# Redesigning a minibinder against a Bacteroidota thioredoxin

The binder covers a patch of target loops and neighbouring helices, where exposed phenylalanines lie among small side chains and acidic residues. The target is a thioredoxin from Bacteroidota, and the 63-residue minibinder meets it mainly through two helices.

Target sequence: MKQKMSILFVVFLLFVSCTKTESTEQVAQKNDVAKVTVYYFHGKQRCPTCVSIQQVAQSAVDTYFANNEDVRFVEVDFSVKKNDALAEKYEVAFSSLIIATADAYSDITDQAFALATSNPEQLKTIINQEVTKYLNQ

Starting binder: SIENLIKGKIRSVETIAKNLKNPEEVIEPAIDIIKYIAKKTGDKEIVLKVALELLKIIIKEFQ

The two are predicted to dock like this:
């Protein structure tokens, strides 16, 4: 099992607690969530660009990751109380595009607002690249 | 730290405002950030400071 951590020198040194159980990692990683989740958080008010970000992000997941059960798209309304803990986990203050695994996440909100209406294909490419990066880890 | 979190959110709004075709769309994110800081800190003076910083950013983008 130490061979699987074969990230030789930096990554393994950085997280000492992740490999406590030597049983099947598969069970711990995947039982109840996709490996990569693309979250779009939004507030009660839906500005035009906010709606476009959701549409582009949904489309990217549907186009590049169709039938890939390791990837899901999740829309979250952070204005409802039941979603407070999830929004807090990713420090969501306003409409945010988050690409997350169990251990890490990328906040690409700035690119989402910049590109969703002006160059949606580039935003889809960024989403594809970021999700693919996490899938290969 | 809360100070770094606040600075990060304000910087994000500044970046968004510069990149939007219609910079007035930043007003909703700014209001959401003010609500977030109010909930997070419960401190009226911090909320006022954040609101003023966001207002400066918005005014600058409409010049």
């Amino acid at each position: 099992m130490k061979q699987k951590m074969s990230i030789l020198f930096v990554v393994f040194l950085l997280f000492v607690s992740c490999t406590k159980t030597e049983s099947t990692e598969q069970v711990a990683q995947k039982n109840d969530v996709a490996k990569v989740t693309v979250y779009y958080f939004h507030g009660k008010q839906r500005c035009p660009t906010c709606v476009s970000i959701q549409q582009v992000a949904q489309s990217a997941v549907d186009t590049y990751f169709a039938n890939n059960e390791d990837v899901r798209f999740v829309e979250v309304d952070f204005s409802v109380k039941k979603n407070d803990a999830l929004a807090e986990k990713y420090e969501v203050a306003f409409s945010s595009l988050i690409i997350a695994t169990a251990d890490a996440y990328s906040d690409i909100t700035d690119q989402a607002f910049a590109l969703a209406t002006s160059n949606p294909e580039q935003l889809k490419t960024i989403i594809n690249q970021e999700v693919t990066k996490y899938l290969n880890q | 730290s809360i100070e770094n979190l606040i600075k990060g959110k304000i910087r994000s709004v500044e970046t968004i405002a510069k990149n939007l075709k219609n910079p007035e769309e930043v007003i909703e994110p700014a209001i959401d950030i003010i609500k977030y800081i109010a909930k997070k800190t419960g401190d009226k003076e911090i909320v006022l400071k954040v609101a003023l910083e966001l207002l400066k950013i918005i005014i600058k983008e409409f010049q």

All structures and binding effects here are computed predictions, and none has been measured. Each round makes replacements in the template, the best design so far, and is compared with it. Target residues are marked as such; all others are the binder's.

## Round 1: T15S

Problem: What does T15S do in helix 1?

Solution: The prediction is about level, so the template stays. T15 rests against target D110, which serine only grazes. The methyl group that serine lacks seems to contribute little.

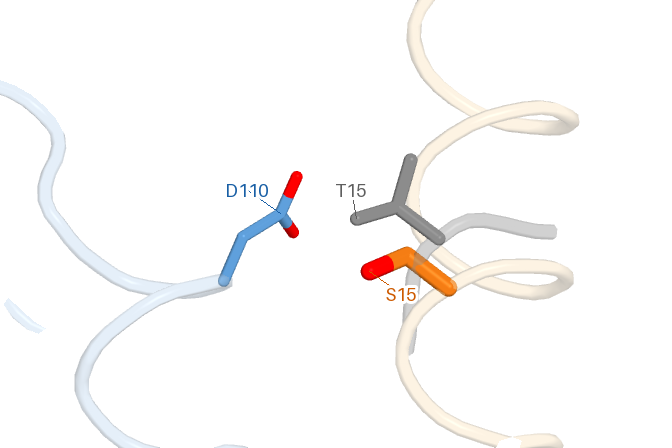
T15S beside target D110, with the old side chain gray, the new one orange and target residues blue. Each close-up shows one of several predicted models, with close polar atoms joined by dashes; only those that persist from model to model count as bonds in the text.

## Round 2: K9A, N19F, K40V

Problem: How do K9A, N19F and K40V fare together?

Solution: They come out far behind in the prediction, with no reliable binding arrangement. In the template, K9 hydrogen-bonds to the target E91 backbone, N19 touches target A114, and K40 forms a salt bridge with target E88. The new side chains cannot make such polar bonds, but none can be blamed individually.

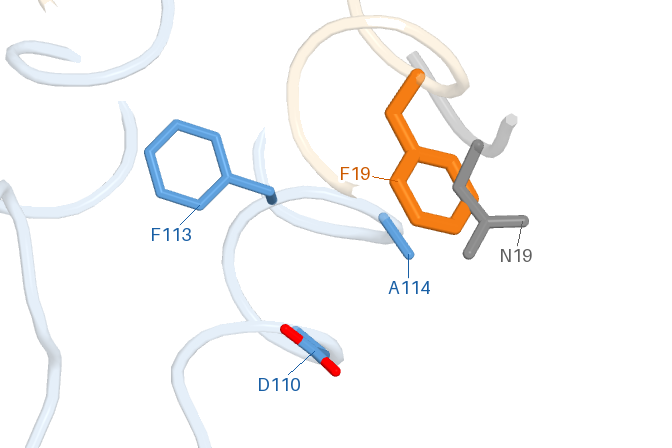
N19F with target D110, F113 and A114.

## Round 3: I33E, K40R

Problem: What follows from I33E and K40R in helix 2?

Solution: The pair falls far behind, and the model cannot place the binder with certainty. Arginine keeps the charge that K40 offers target E88. The likelier cause is glutamate, which puts a charge where I33 meets the ring of target F94.

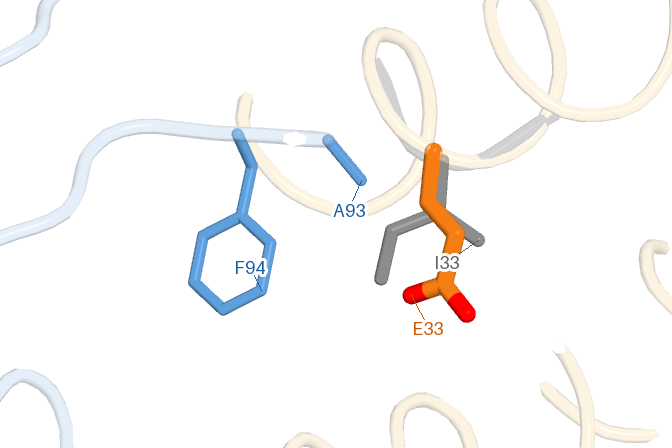
I33E with target A93 and F94, the variant overlaid on the earlier design's pose.

## Round 4: K9S, R11K, P29I

Problem: How do K9S, R11K and P29I compare with the template?

Solution: This design comes out ahead in the prediction and becomes the template. P29 touches target F94, while I29 also reaches target F113, plausibly extending the nonpolar interface. S9 loses the bond to the target E91 backbone, and neither residue at position 11 makes lasting target contact. P29I is the likeliest contributor, though it is not tested alone.

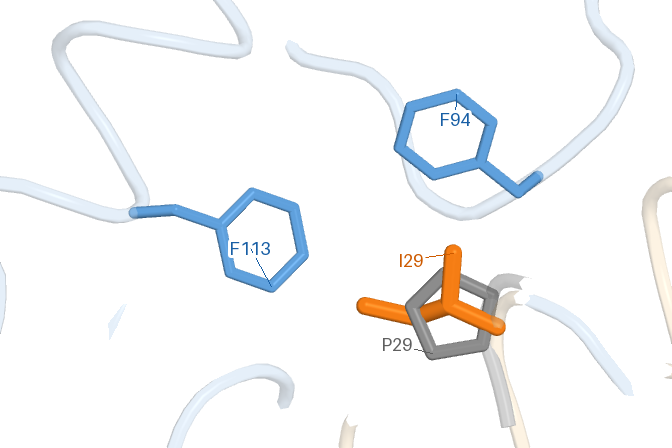
P29I with target F94 and F113.

## Round 5: E25H, K39N

Problem: What happens with E25H and K39N in helix 2?

Solution: The prediction puts them far behind. E25 lies against target C47 and P48 and hydrogen-bonds to the backbone and side chain of target T49; histidine keeps only the C47 contact. N39 gives up the salt bridge from K39 to target D84. Either loss could matter.

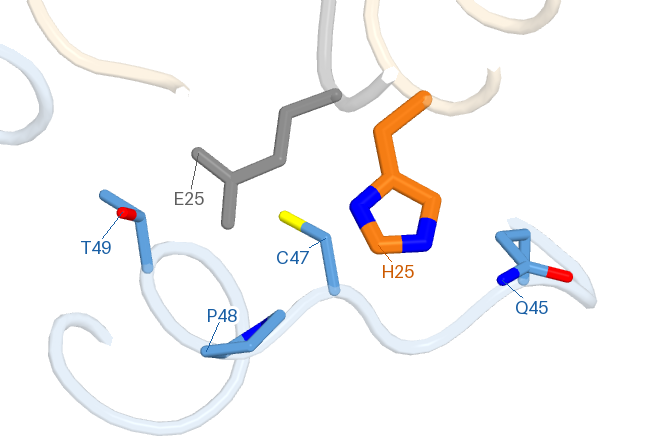
E25H with target Q45, C47, P48 and T49.

## Round 6: T15S, I29Q

Problem: Where does T15S combined with I29Q land?

Solution: It lands far behind, with no dependable predicted placement. T15S changed little in round 1, so suspicion falls on the polar glutamine, which replaces isoleucine against target F94 and F113.

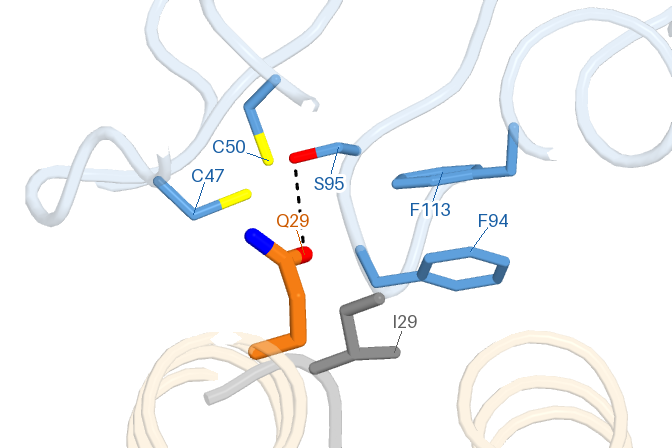
I29Q with target C47, C50, F94, S95 and F113.

## Round 7: E25F, K40E

Problem: How does the binder respond to E25F and K40E?

Solution: It comes out far behind in the prediction, its position unresolved. Phenylalanine cannot make the hydrogen bonds from E25 to target T49, and E40 may repel target E88, the partner of K40. The effects cannot be separated.

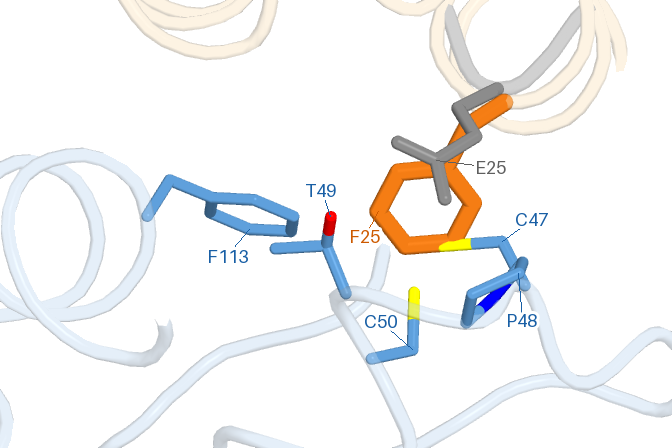
E25F with target C47, P48, T49, C50 and F113, the variant overlaid on the earlier design's pose.

## Round 8: T15D, D32N, I33S

Problem: What do T15D, D32N and I33S do together?

Solution: They finish far behind, and the modelled docking is uncertain. D15 would bring a like charge near target D110, N32 alters a contact with target F78 and F94, and S33 removes nonpolar bulk from target F94. Any of these might contribute.

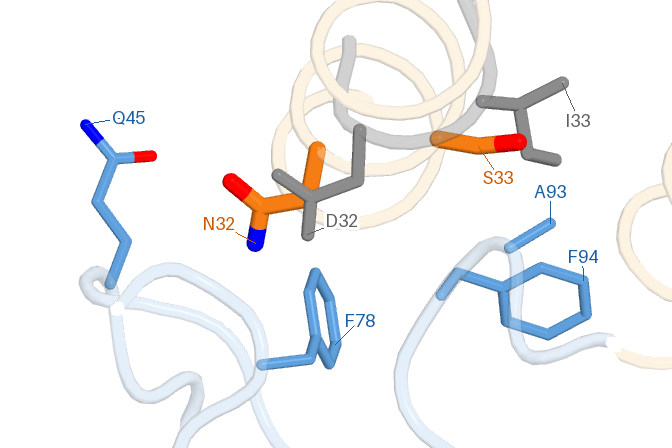
D32N and I33S with target Q45, F78, A93 and F94.

## Round 9: I29R

Problem: What is the effect of I29R alone?

Solution: Arginine comes out far behind in the prediction, without a trustworthy pose. I29 sits against target F94 and F113, and a long, charged side chain probably fits that nonpolar site poorly. This agrees with the suspicion about glutamine in round 6.

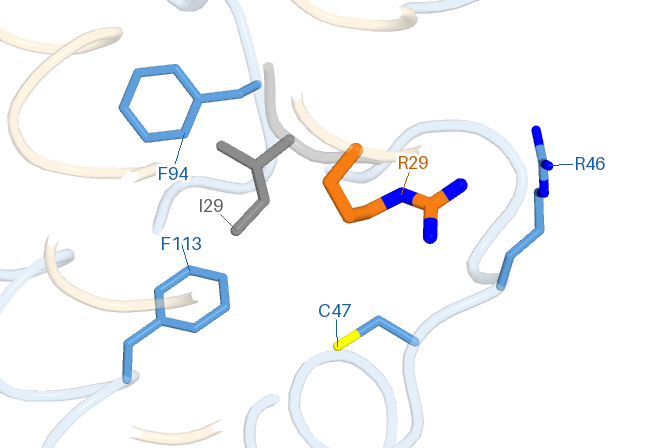
I29R with target R46, C47, F94 and F113.

## Round 10: Y36R, K40I

Problem: How do Y36R and K40I fare in helix 2?

Solution: The prediction puts the pair ahead, making it the template. Y36 touches target V92 and A93; arginine keeps A93 and adds a salt bridge and a backbone hydrogen bond with target D84. I40 gives up the bridge to target E88. The binder also shifts, bringing L5 against target E91 and A93 and letting E28 bond to the target C47 backbone. Arginine's charge pairing is a plausible cause, but it is not isolated.

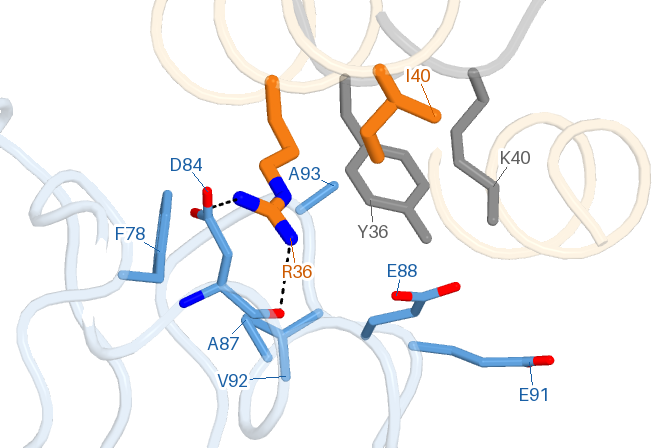
Y36R and K40I with target F78, D84, A87, E88, E91, V92 and A93.

## Round 11: I33V

Problem: Does the small replacement I33V matter?

Solution: It does, coming out behind in the prediction. I33 touches target A93 and F94, while the shorter valine reaches only F94. Contacts also disappear between L20 and target F113, E28 and the target C47 backbone, and I31 and target Q45. Isoleucine's extra carbon may help seat the whole binder.

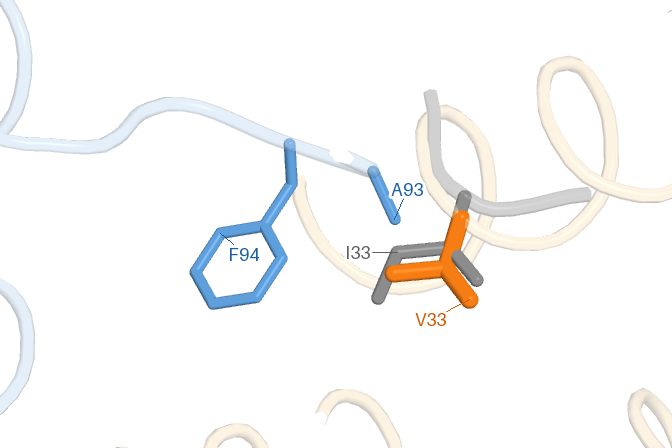
I33V with target A93 and F94.

## Round 12: S1L, L20M, R36Y

Problem: What results from S1L, L20M and R36Y?

Solution: The variant trails far behind in the prediction. L1 loses a faint contact with target E91, and M20 keeps leucine's contacts with target T49 and F113. Y36 regains target V92 but forfeits the bonds to target D84, the likeliest cost. L5 and I31 also lose target contacts.

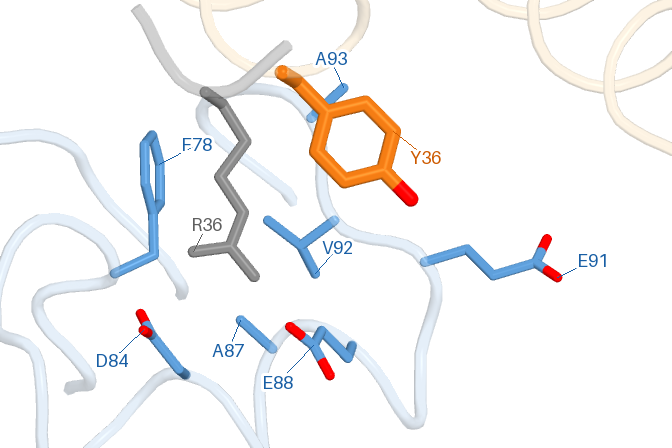
R36Y with target F78, D84, A87, E88, E91, V92 and A93.

## Round 13: S9K

Problem: What does S9K, a return to the starting residue, do?

Solution: Lysine comes out ahead in the prediction and enters the template. Serine only brushes target A93 and F94, whereas lysine lies against both and hydrogen-bonds to the target E91 backbone. Elsewhere, R36 gains a bond to the target F78 backbone, while L5 leaves target A93 and E28 leaves target C47. Round 4 may therefore have gained despite K9S.

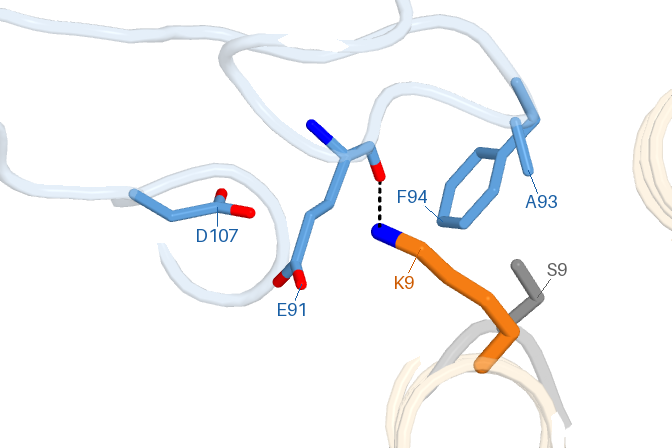
S9K with target E91, A93, F94 and D107.

## Round 14: S12N, N19D, I33T

Problem: How do S12N, N19D and I33T compare with the template?

Solution: They come out far behind in the prediction, and the binder shifts. N12 keeps serine's contacts with target F94 and D110 and adds F113. D19 moves from target A114 to target C47, P48 and T49. However, T33 hardly reaches target F94, and K9 loses its bond to the target E91 backbone. New contacts need not mean a better fit.

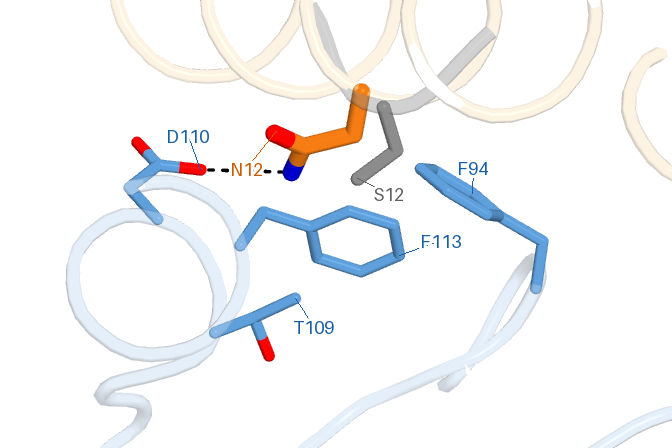
S12N with target F94, T109, D110 and F113, the old binder overlaid on the new pose.

## Round 15: S12F, D32N

Problem: What follows from S12F with D32N?

Solution: The pair drops far behind, with no clear modelled binding mode. S12 sits against target F94 and hydrogen-bonds to target D110; phenylalanine cannot make that bond and may crowd the site. D32N, beside target F78 and F94, could also contribute.

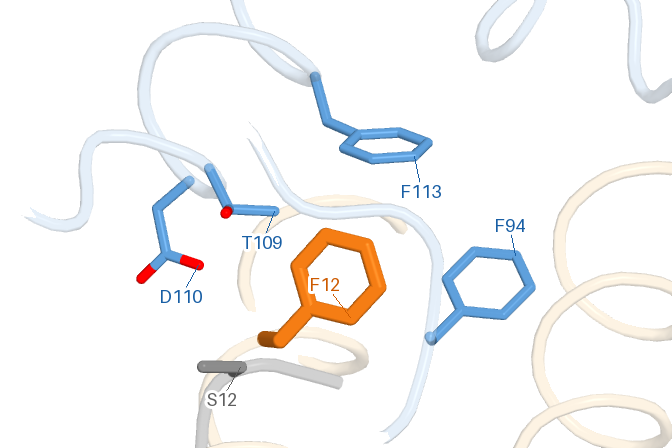
S12F with target F94, T109, D110 and F113.

## Round 16: S12Y, N19W, E25L

Problem: Where do S12Y, N19W and E25L leave the design?

Solution: They leave it far behind in the prediction, its placement in doubt. Large rings replace smaller side chains near target D110 and A114, and leucine cannot hydrogen-bond to target T49 as E25 does. Crowding and lost bonds are both possible causes.

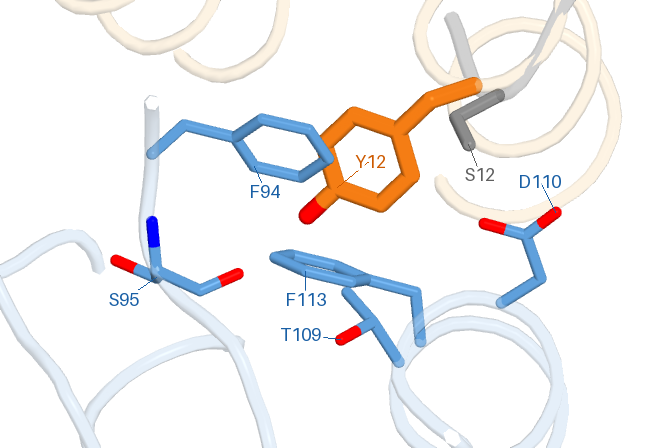
S12Y with target F94, S95, T109, D110 and F113, the variant overlaid on the earlier design's pose.

## Round 17: E28A

Problem: What does E28A change in helix 2?

Solution: The prediction is roughly a tie, and the template stays. E28 touches target Q45, while alanine makes no lasting target contact, so this interaction appears dispensable.

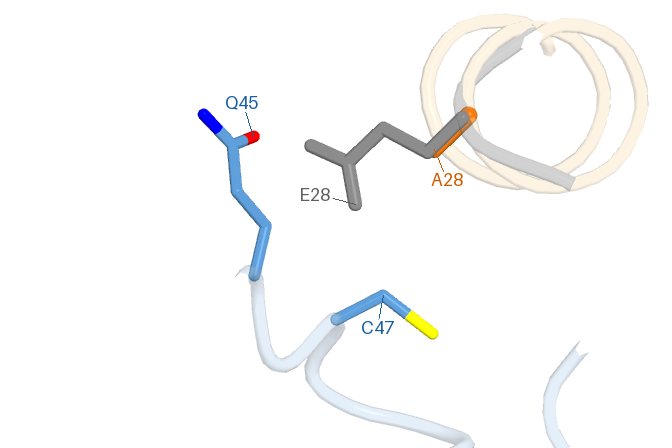
E28A with target Q45 and C47.

## Round 18: K9L, L20Y, E28Q

Problem: How do K9L, L20Y and E28Q fare together?

Solution: The prediction places them far behind. L9 still touches target A93 and F94 but loses the bond to the target E91 backbone. Y20 keeps leucine's contacts and adds a hydrogen bond to target T49, Q28 still meets target Q45, and N19 leaves target A114. Round 13 makes the lost lysine a suspect, though tyrosine's bulk may also matter.

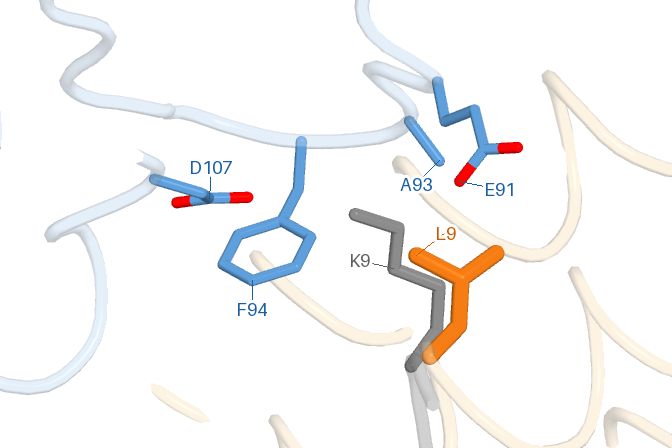
K9L with target E91, A93, F94 and D107.

## Round 19: N19K

Problem: What is the effect of N19K in helix 1?

Solution: It comes out about even in the prediction and is not kept. Both side chains touch target A114, and the added charge brings no evident benefit.

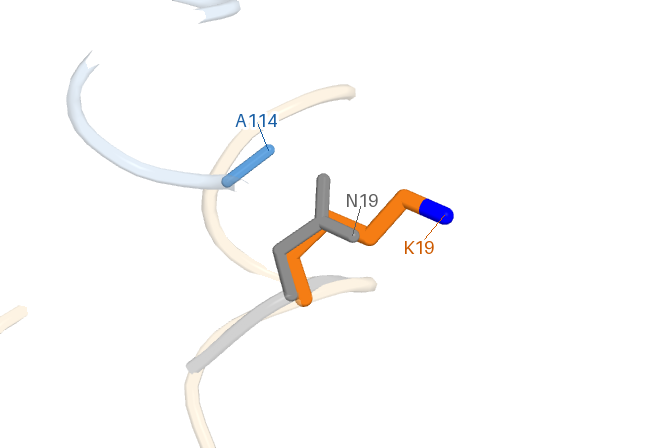
N19K with target A114, the old binder overlaid on the new pose.

## The final design

The best design is the template from round 13, which carries R11K, P29I, Y36R and K40I. It comes out far ahead of the start in the prediction, with a confidently modelled interface.

Final binder: SIENLIKGKIKSVETIAKNLKNPEEVIEIAIDIIKRIAKITGDKEIVLKVALELLKIIIKEFQ

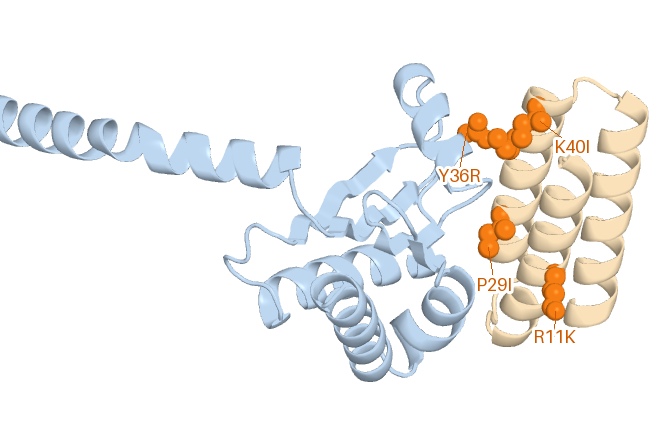
The final complex, with the target pale blue, the binder pale orange and side chains that differ from the start as orange spheres.

## What this target wants

The predictions favor a nonpolar centre, with I16 and I29 against target F94 and F113, I33 against target F94, and L20 against target T49 and F113. The evidence is most direct at position 29, where arginine falls far behind, and at 33, where even valine falls behind.

Around that centre, they favor lysine at 9, reaching the target E91 backbone, and arginine at 36, pairing with target D84. Small S12 at target D110, D32 at target F78 and F94, E25 at target T49 and K39 at target D84 also look worth keeping, although they change only in combinations. Serine at 15, lysine at 19 and alanine at 28 are each tolerated, and the bridge from position 40 appears expendable alongside R36.

The predictions discourage polar or charged side chains at 29 and 33, shortening 9 or 33, and, less certainly, large rings at 12 or losing the hydrogen bonds at 25.